The starting design was a nanobody that sat against a largely helical patch of an Rrf2 family transcriptional regulator from Thermodesulfobacteriota, touching it with all three CDRs and part of the framework. The structures here were modeled, so every effect on binding is a prediction rather than a measurement.

Target sequence: MLTISNKSRYGIAALLALAEFYNSGLLQIKDLASRCDIPHQFLEQIFNRLGKAGIVKSTRGKNGGYELAKPPGHITVLHIVNALEGDIAFVSKSEEKNDVIVELFREAEKNIKKVLSVSLAELVGRQQTLRKSIIYDI

Starting nanobody: QVQLQESGGGLVQPGGSLRLSCAASGSTSGISSMGWYRQAPGKQRELVAAITSRGSTVYADSVKGRFTISRDNAKNTVYLQMNSLKPEDTAVYYCTAYDRLRDELYWGQGTQVTVSS

Folding the sequences together gives this model.
Amino acid sequence: MLTISNKSRYGIAALLALAEFYNSGLLQIKDLASRCDIPHQFLEQIFNRLGKAGIVKSTRGKNGGYELAKPPGHITVLHIVNALEGDIAFVSKSEEKNDVIVELFREAEKNIKKVLSVSLAELVGRQQTLRKSIIYDI
Amino acid sequence: QVQLQESGGGLVQPGGSLRLSCAASGSTSGISSMGWYRQAPGKQRELVAAITSRGSTVYADSVKGRFTISRDNAKNTVYLQMNSLKPEDTAVYYCTAYDRLRDELYWGQGTQVTVSS
Repeated sequence: MLTISNKSRYGIAALLALAEFYNSGLLQIKDLASRCDIPHQFLEQIFNRLGKAGIVKSTRGKNGGYELAKPPGHITVLHIVNALEGDIAFVSKSEEKNDVIVELFREAEKNIKKVLSVSLAELVGRQQTLRKSIIYDI
Repeated sequence: QVQLQESGGGLVQPGGSLRLSCAASGSTSGISSMGWYRQAPGKQRELVAAITSRGSTVYADSVKGRFTISRDNAKNTVYLQMNSLKPEDTAVYYCTAYDRLRDELYWGQGTQVTVSS
């Protein structure tokens, strides 16, 4: 069964929290881990990779922390998944292009990438709408 | 200060099981997550599994489905049930505990797990 990894799930959850706080200052890993209920040790690994990929930036020091390196509208789920898992591929790039089976799976791959091209800003909006539906769903 | 006491390591045949335990003592009120790292000879230390006080877990891909982490918050103790052990699991296993109040990661002394072929 194809499943989303814990690395991607937790990375996206933590980045959604950063997106919500985009204009409110820096957040530390300990606060993100507590807020998202993610083991601190694992979130440190995730953010090291996100930093190398240019998705977050850190400020060192006692009052330091993390913020998004770009506005939430400029960061997609696909960017995050690529940074954490590598490129999404069903077939090797060296496979024959004239194989109907290869072409079918390349099409599936393309469509998955299109769906994952949703921004963090859009996801924040969807999350806020869902929270309102739960609160006002009488 | 937090002290971590590990137990349960040893020698086991491939396919066997071991259960590691790690109890935290001292100033434990700030501990949020506990977990296990391992280091095989000549390799870098790697995160094996971790668990929050609320029960959220993560596992290394190499141990998913075989290892189970659990935690007794009242005893400040974390457990690692290791089933279907392979020679590749041979390593020193280190308990860790993160102290959120002090922003510090504490380490145990390590316990040897050896899976003989």

Numbering runs sequentially along each chain and follows no antibody scheme. The binder's CDR2 covered the target's D37–I38–P39 loop: T52 and S56 hydrogen-bonded to D37, while A50 and V58 lay against P39. On the next helix, target Q41 formed hydrogen bonds with binder S33 and T96 and was flanked by Y37, L47 and L105. In CDR3, Y98 rested on target K30 and H40, and R100 formed a salt bridge with target D31. Each design below was made from the best so far, the incumbent, and compared with it.

The first design, T96N in CDR3, was predicted to improve binding. Threonine and asparagine both hydrogen-bonded to target Q41, so the partner stayed the same. The longer amide side chain may have met the glutamine with better geometry. This design became the incumbent.

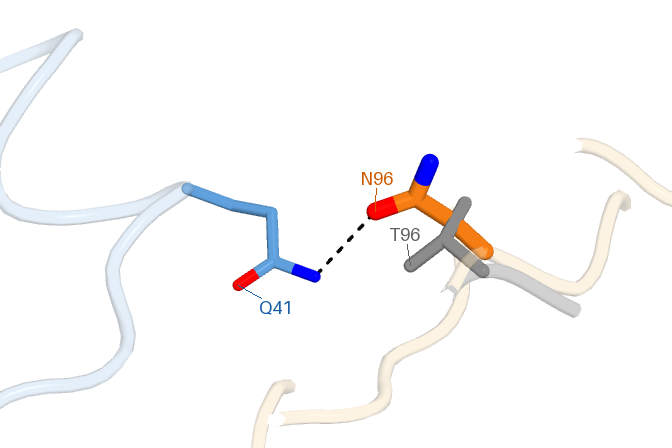
T96N beside target Q41, with the old side chain in gray, the new one in orange and the target in blue. These views use one predicted model apiece and draw its polar contacts as dashes; some don't hold up in repeat predictions, and the text doesn't count them.

V58A+Y98F was expected to be a stronger binder, and both substitutions were carried forward. In CDR2, valine had touched target Y10, P39 and F42, whereas alanine kept only F42 in this model. In CDR3, phenylalanine preserved the ring's contacts with target K30 and H40, suggesting that the tyrosine hydroxyl was dispensable. Neither substitution could be credited separately.

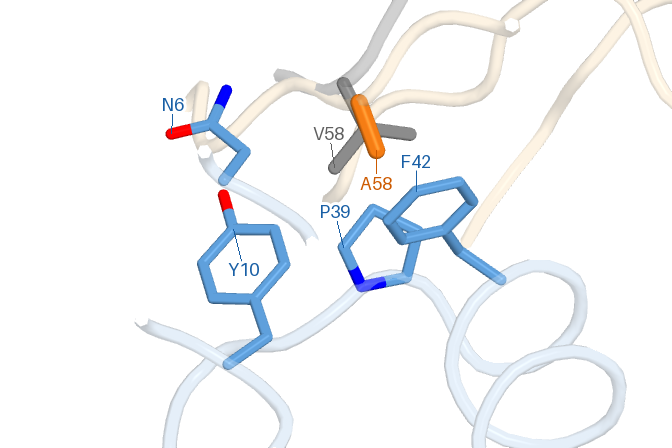
V58A with target N6, Y10, P39 and F42.

N96L was predicted to bind far worse. Asparagine had hydrogen-bonded to target Q41, and with leucine the nanobody could not be placed reliably. Leucine is similar in size but has no polar side-chain atoms, so it probably left the glutamine without a partner. N96 stayed.

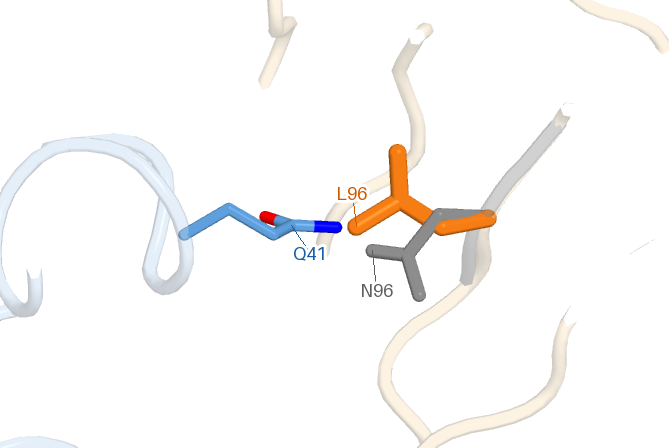
N96L overlaid on the incumbent's pose, next to target Q41.

Y59R, in CDR2, was expected to hurt and was not kept. Both tyrosine and arginine only grazed target F42, so the contacts did not explain the decline.

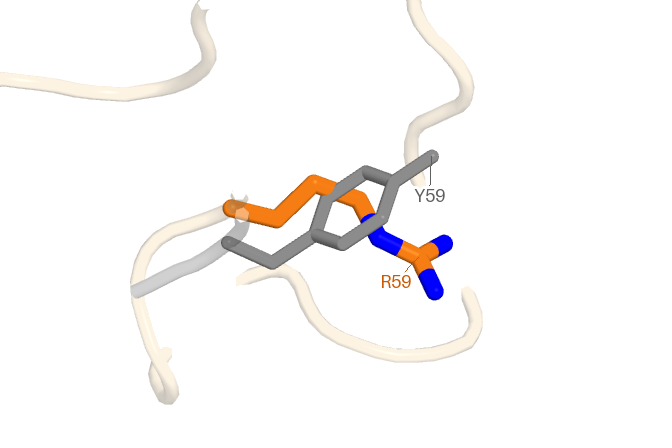
Y59R, with no target residue near enough to be drawn.

F98N was predicted to impair binding severely. The CDR3 ring had lain against target K30 and H40, and the asparagine variant had no dependable binding pose. Since tyrosine and phenylalanine both made those contacts, the site seemed to need a broad aromatic surface, which a small amide cannot offer.

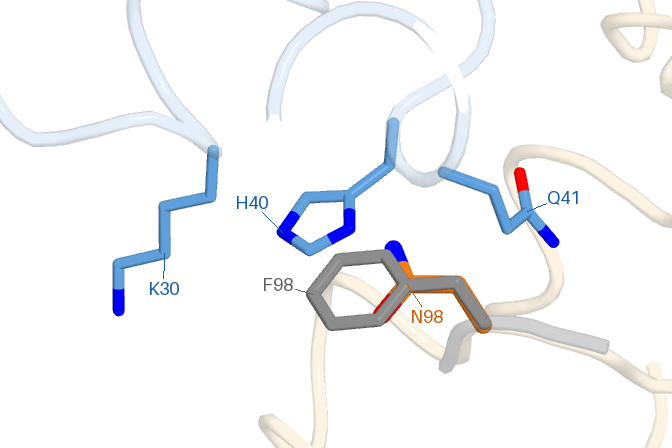
F98N with target K30, H40 and Q41.

The CDR2 pair A50P+S56P was expected to be a much weaker binder. A50 had touched target P39, and S56 had hydrogen-bonded to both the backbone and side chain of target D37. No convincing complex emerged with the prolines. Proline lacks serine's hydroxyl and restricts the backbone, so either substitution could have disturbed the fit.

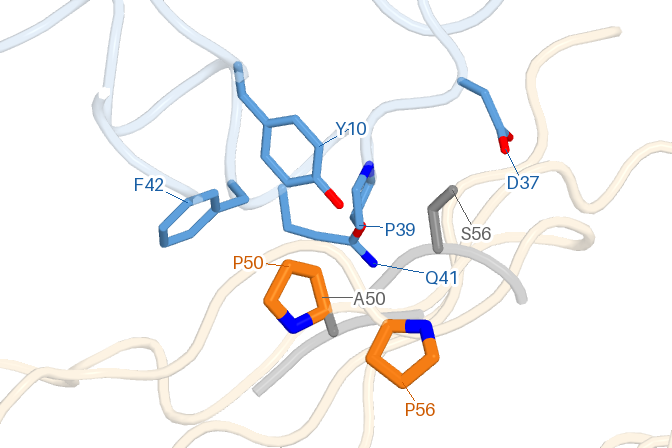
A50P+S56P overlaid on the incumbent's pose, with target Y10, D37, P39, Q41 and F42.

With I51S, also in CDR2, predicted binding was about the same, and the incumbent stood. Either residue only brushed target P39, although binder A50 gained a contact with target F42. The side chain at position 51 apparently contributed little to the interface, despite lying between two contact residues.

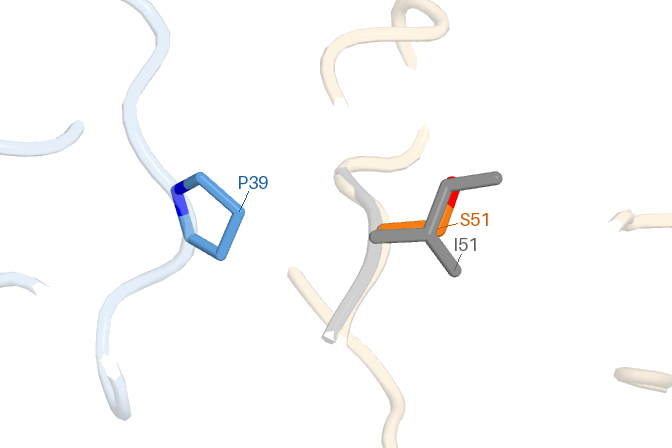
I51S near target P39.

S56K+Y59F was predicted to bind much worse. Lysine still touched target D37 but made neither of serine's hydrogen bonds, and it formed no salt bridge despite its opposite charge. Position 59 remained at the fringe of target F42. The lost hydrogen bonds were the likelier cause, though the pairing left that unproven.

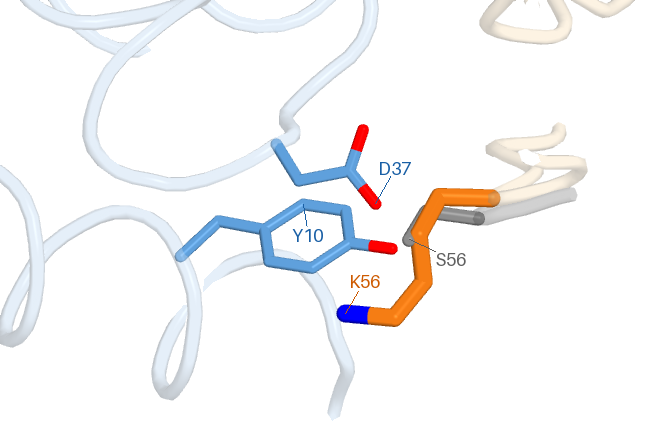
S56K with target Y10 and D37.

A50M was expected to hurt greatly. Alanine's methyl group had fitted against target P39, while the methionine variant yielded no trustworthy pose. A long side chain probably had too little room where CDR2 met the target loop.

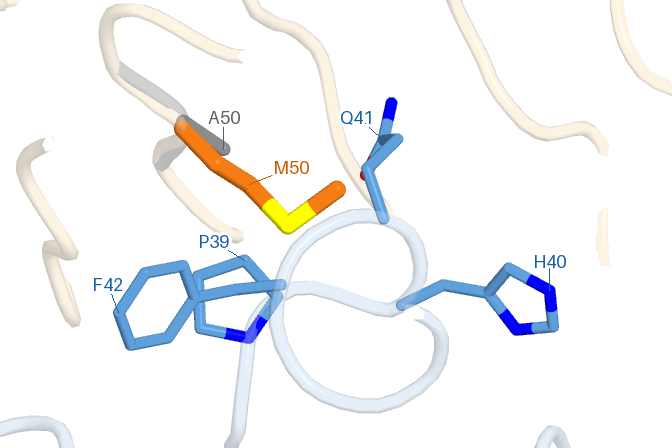
A50M overlaid on the incumbent's pose, with target P39, H40, Q41 and F42.

G35S+D103A, spanning CDR1 and CDR3, was predicted to impair binding sharply. G35 had been only marginally in contact with target Q41, as had D103 with target K30, yet the variant could not be positioned with confidence. Those slight contacts explained little. Crowding at position 35 and loss of negative charge near the lysine were both possible.

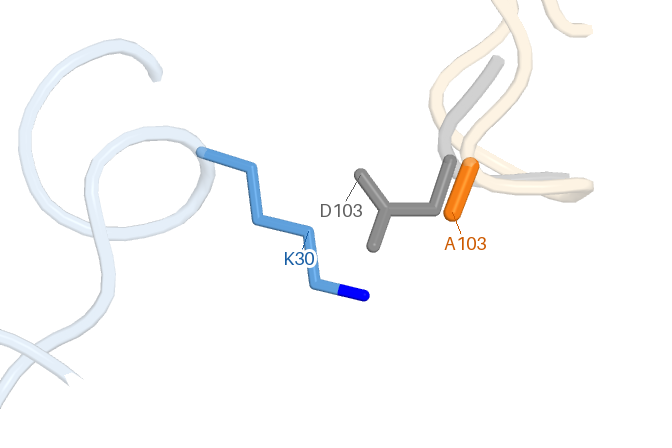
D103A overlaid on the incumbent's pose, near target K30.

T52S was expected to be a far weaker binder. Serine retained the hydrogen bond to target D37 and the contact with P39, but lost threonine's packing against D37 and I38. The two side chains differ by one methyl group, which suggested that filling the space along this loop mattered in addition to the hydrogen bond.

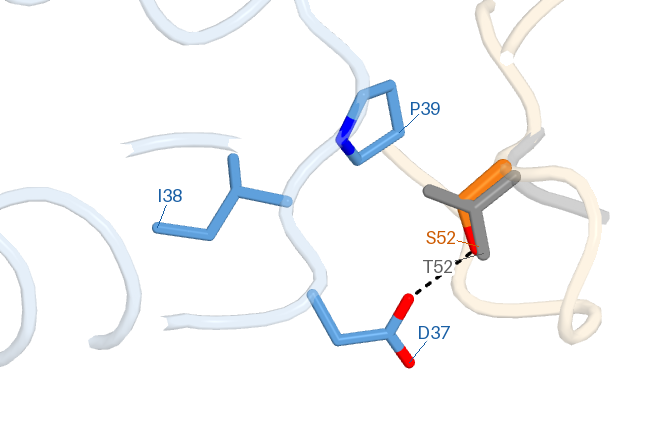
T52S with target D37, I38 and P39.

L105S, in CDR3, was predicted to bind better and became the incumbent. Leucine by then scarcely reached target Q41, and serine made no consistent target contact. Elsewhere, binder A50 gained a contact with Q41, while R100 settled against target K30 and hydrogen-bonded to its backbone. The benefit may therefore have been indirect, with the smaller, polar residue letting CDR3 sit more closely.

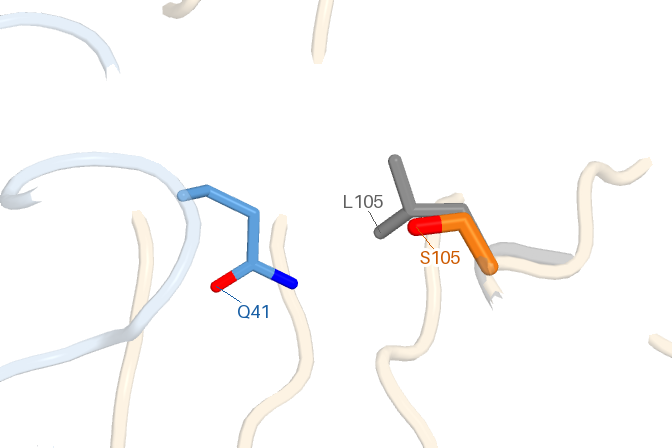
L105S near target Q41.

T57N+N96D was expected to leave binding essentially unchanged and was not adopted. Position 57 in CDR2 hydrogen-bonded to target N6 and Y10 through its backbone, which plausibly made its side chain exchangeable. D96 kept the hydrogen bond to target Q41 and also packed against it, consistent with a preference for polar residues there. However, binder S33 lost its contact with target P39 and its backbone hydrogen bond to Q41, so gains and losses may have cancelled.

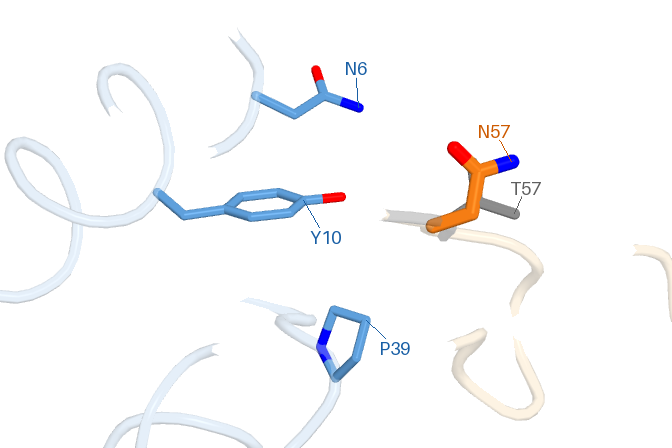
T57N with target N6, Y10 and P39.

S33V, in CDR1, was predicted to bind far worse. Serine had touched target P39 and hydrogen-bonded to the H40 backbone, while holding Q41 through both its own backbone and side chain. With valine, no reliable pose was found. A branched hydrocarbon cannot replace the hydroxyl's bonds and may also have crowded this polar site.

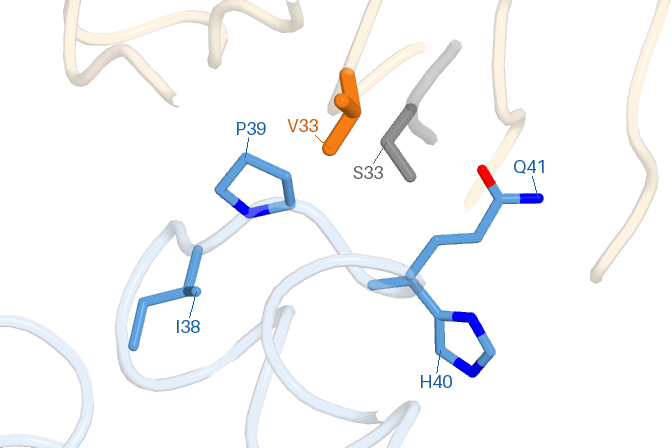
S33V with target I38, P39, H40 and Q41.

T52N+D103S was expected to hurt substantially. In the incumbent, T52 fitted along target D37, I38 and P39, and D103 now formed a salt bridge with target K30. The variant's placement was too uncertain to read new contacts. Altered shape at position 52, lost charge at 103, or both could have been responsible.

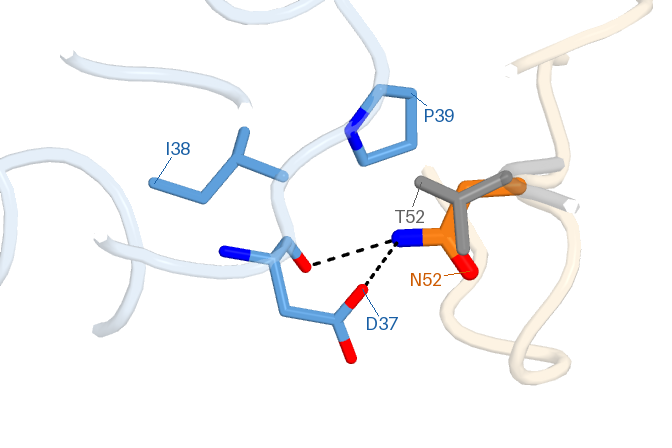
T52N with target D37, I38 and P39.

A58D was predicted to impair binding and was set aside. Aspartate kept the contacts that alanine by then made with target Y10 and F42, and added packing and a hydrogen bond with target N6. Meanwhile, binder T57 lost its backbone bond to N6, and D103 lost its salt bridge with target K30. The new bond seemed to come at the expense of existing ones, and a charge may have been poorly suited beside two aromatic rings.

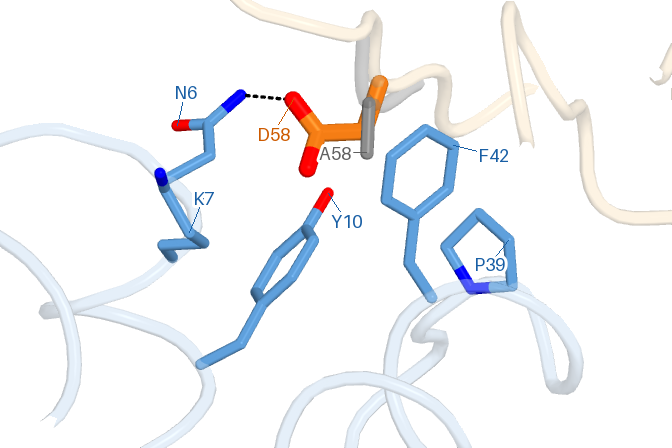
A58D with target N6, K7, Y10, P39 and F42.

The best design overall was V58A+T96N+Y98F+L105S. It was predicted to bind far better than the starting nanobody, with moderate confidence in the modeled interface.

Final nanobody: QVQLQESGGGLVQPGGSLRLSCAASGSTSGISSMGWYRQAPGKQRELVAAITSRGSTAYADSVKGRFTISRDNAKNTVYLQMNSLKPEDTAVYYCNAFDRLRDESYWGQGTQVTVSS

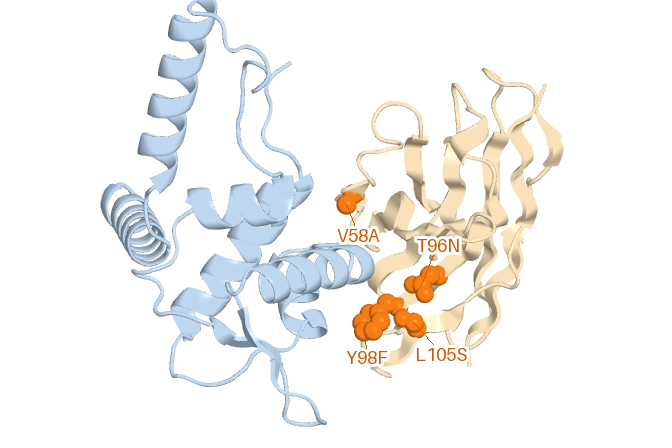
The final complex, with the target in pale blue, the binder in pale orange and the side chains that differ from the start as orange spheres.

The predictions favored a binder that fitted closely around the target's D37–P39 loop and gave Q41 polar partners. At the loop, this meant a small A50, both the hydroxyl and methyl of T52, and a hydrogen-bonding S56. Around Q41, it meant serine at binder position 33 and a compact polar residue such as asparagine at 96, with framework Y37 and L47 alongside. Target K30 and H40 favored an aromatic ring at 98, while binder R100, D103 and D61 paired with the opposite charges of target D31, K30 and K7. Alanine suited position 58, and serine was preferred to leucine at 105. The predictions argued against hydrophobic replacements at 33 or 96, bulk at 50, trimming T52, removing the ring at 98, aspartate at 58 and arginine at 59, and probably against giving up the hydrogen bonds of S56.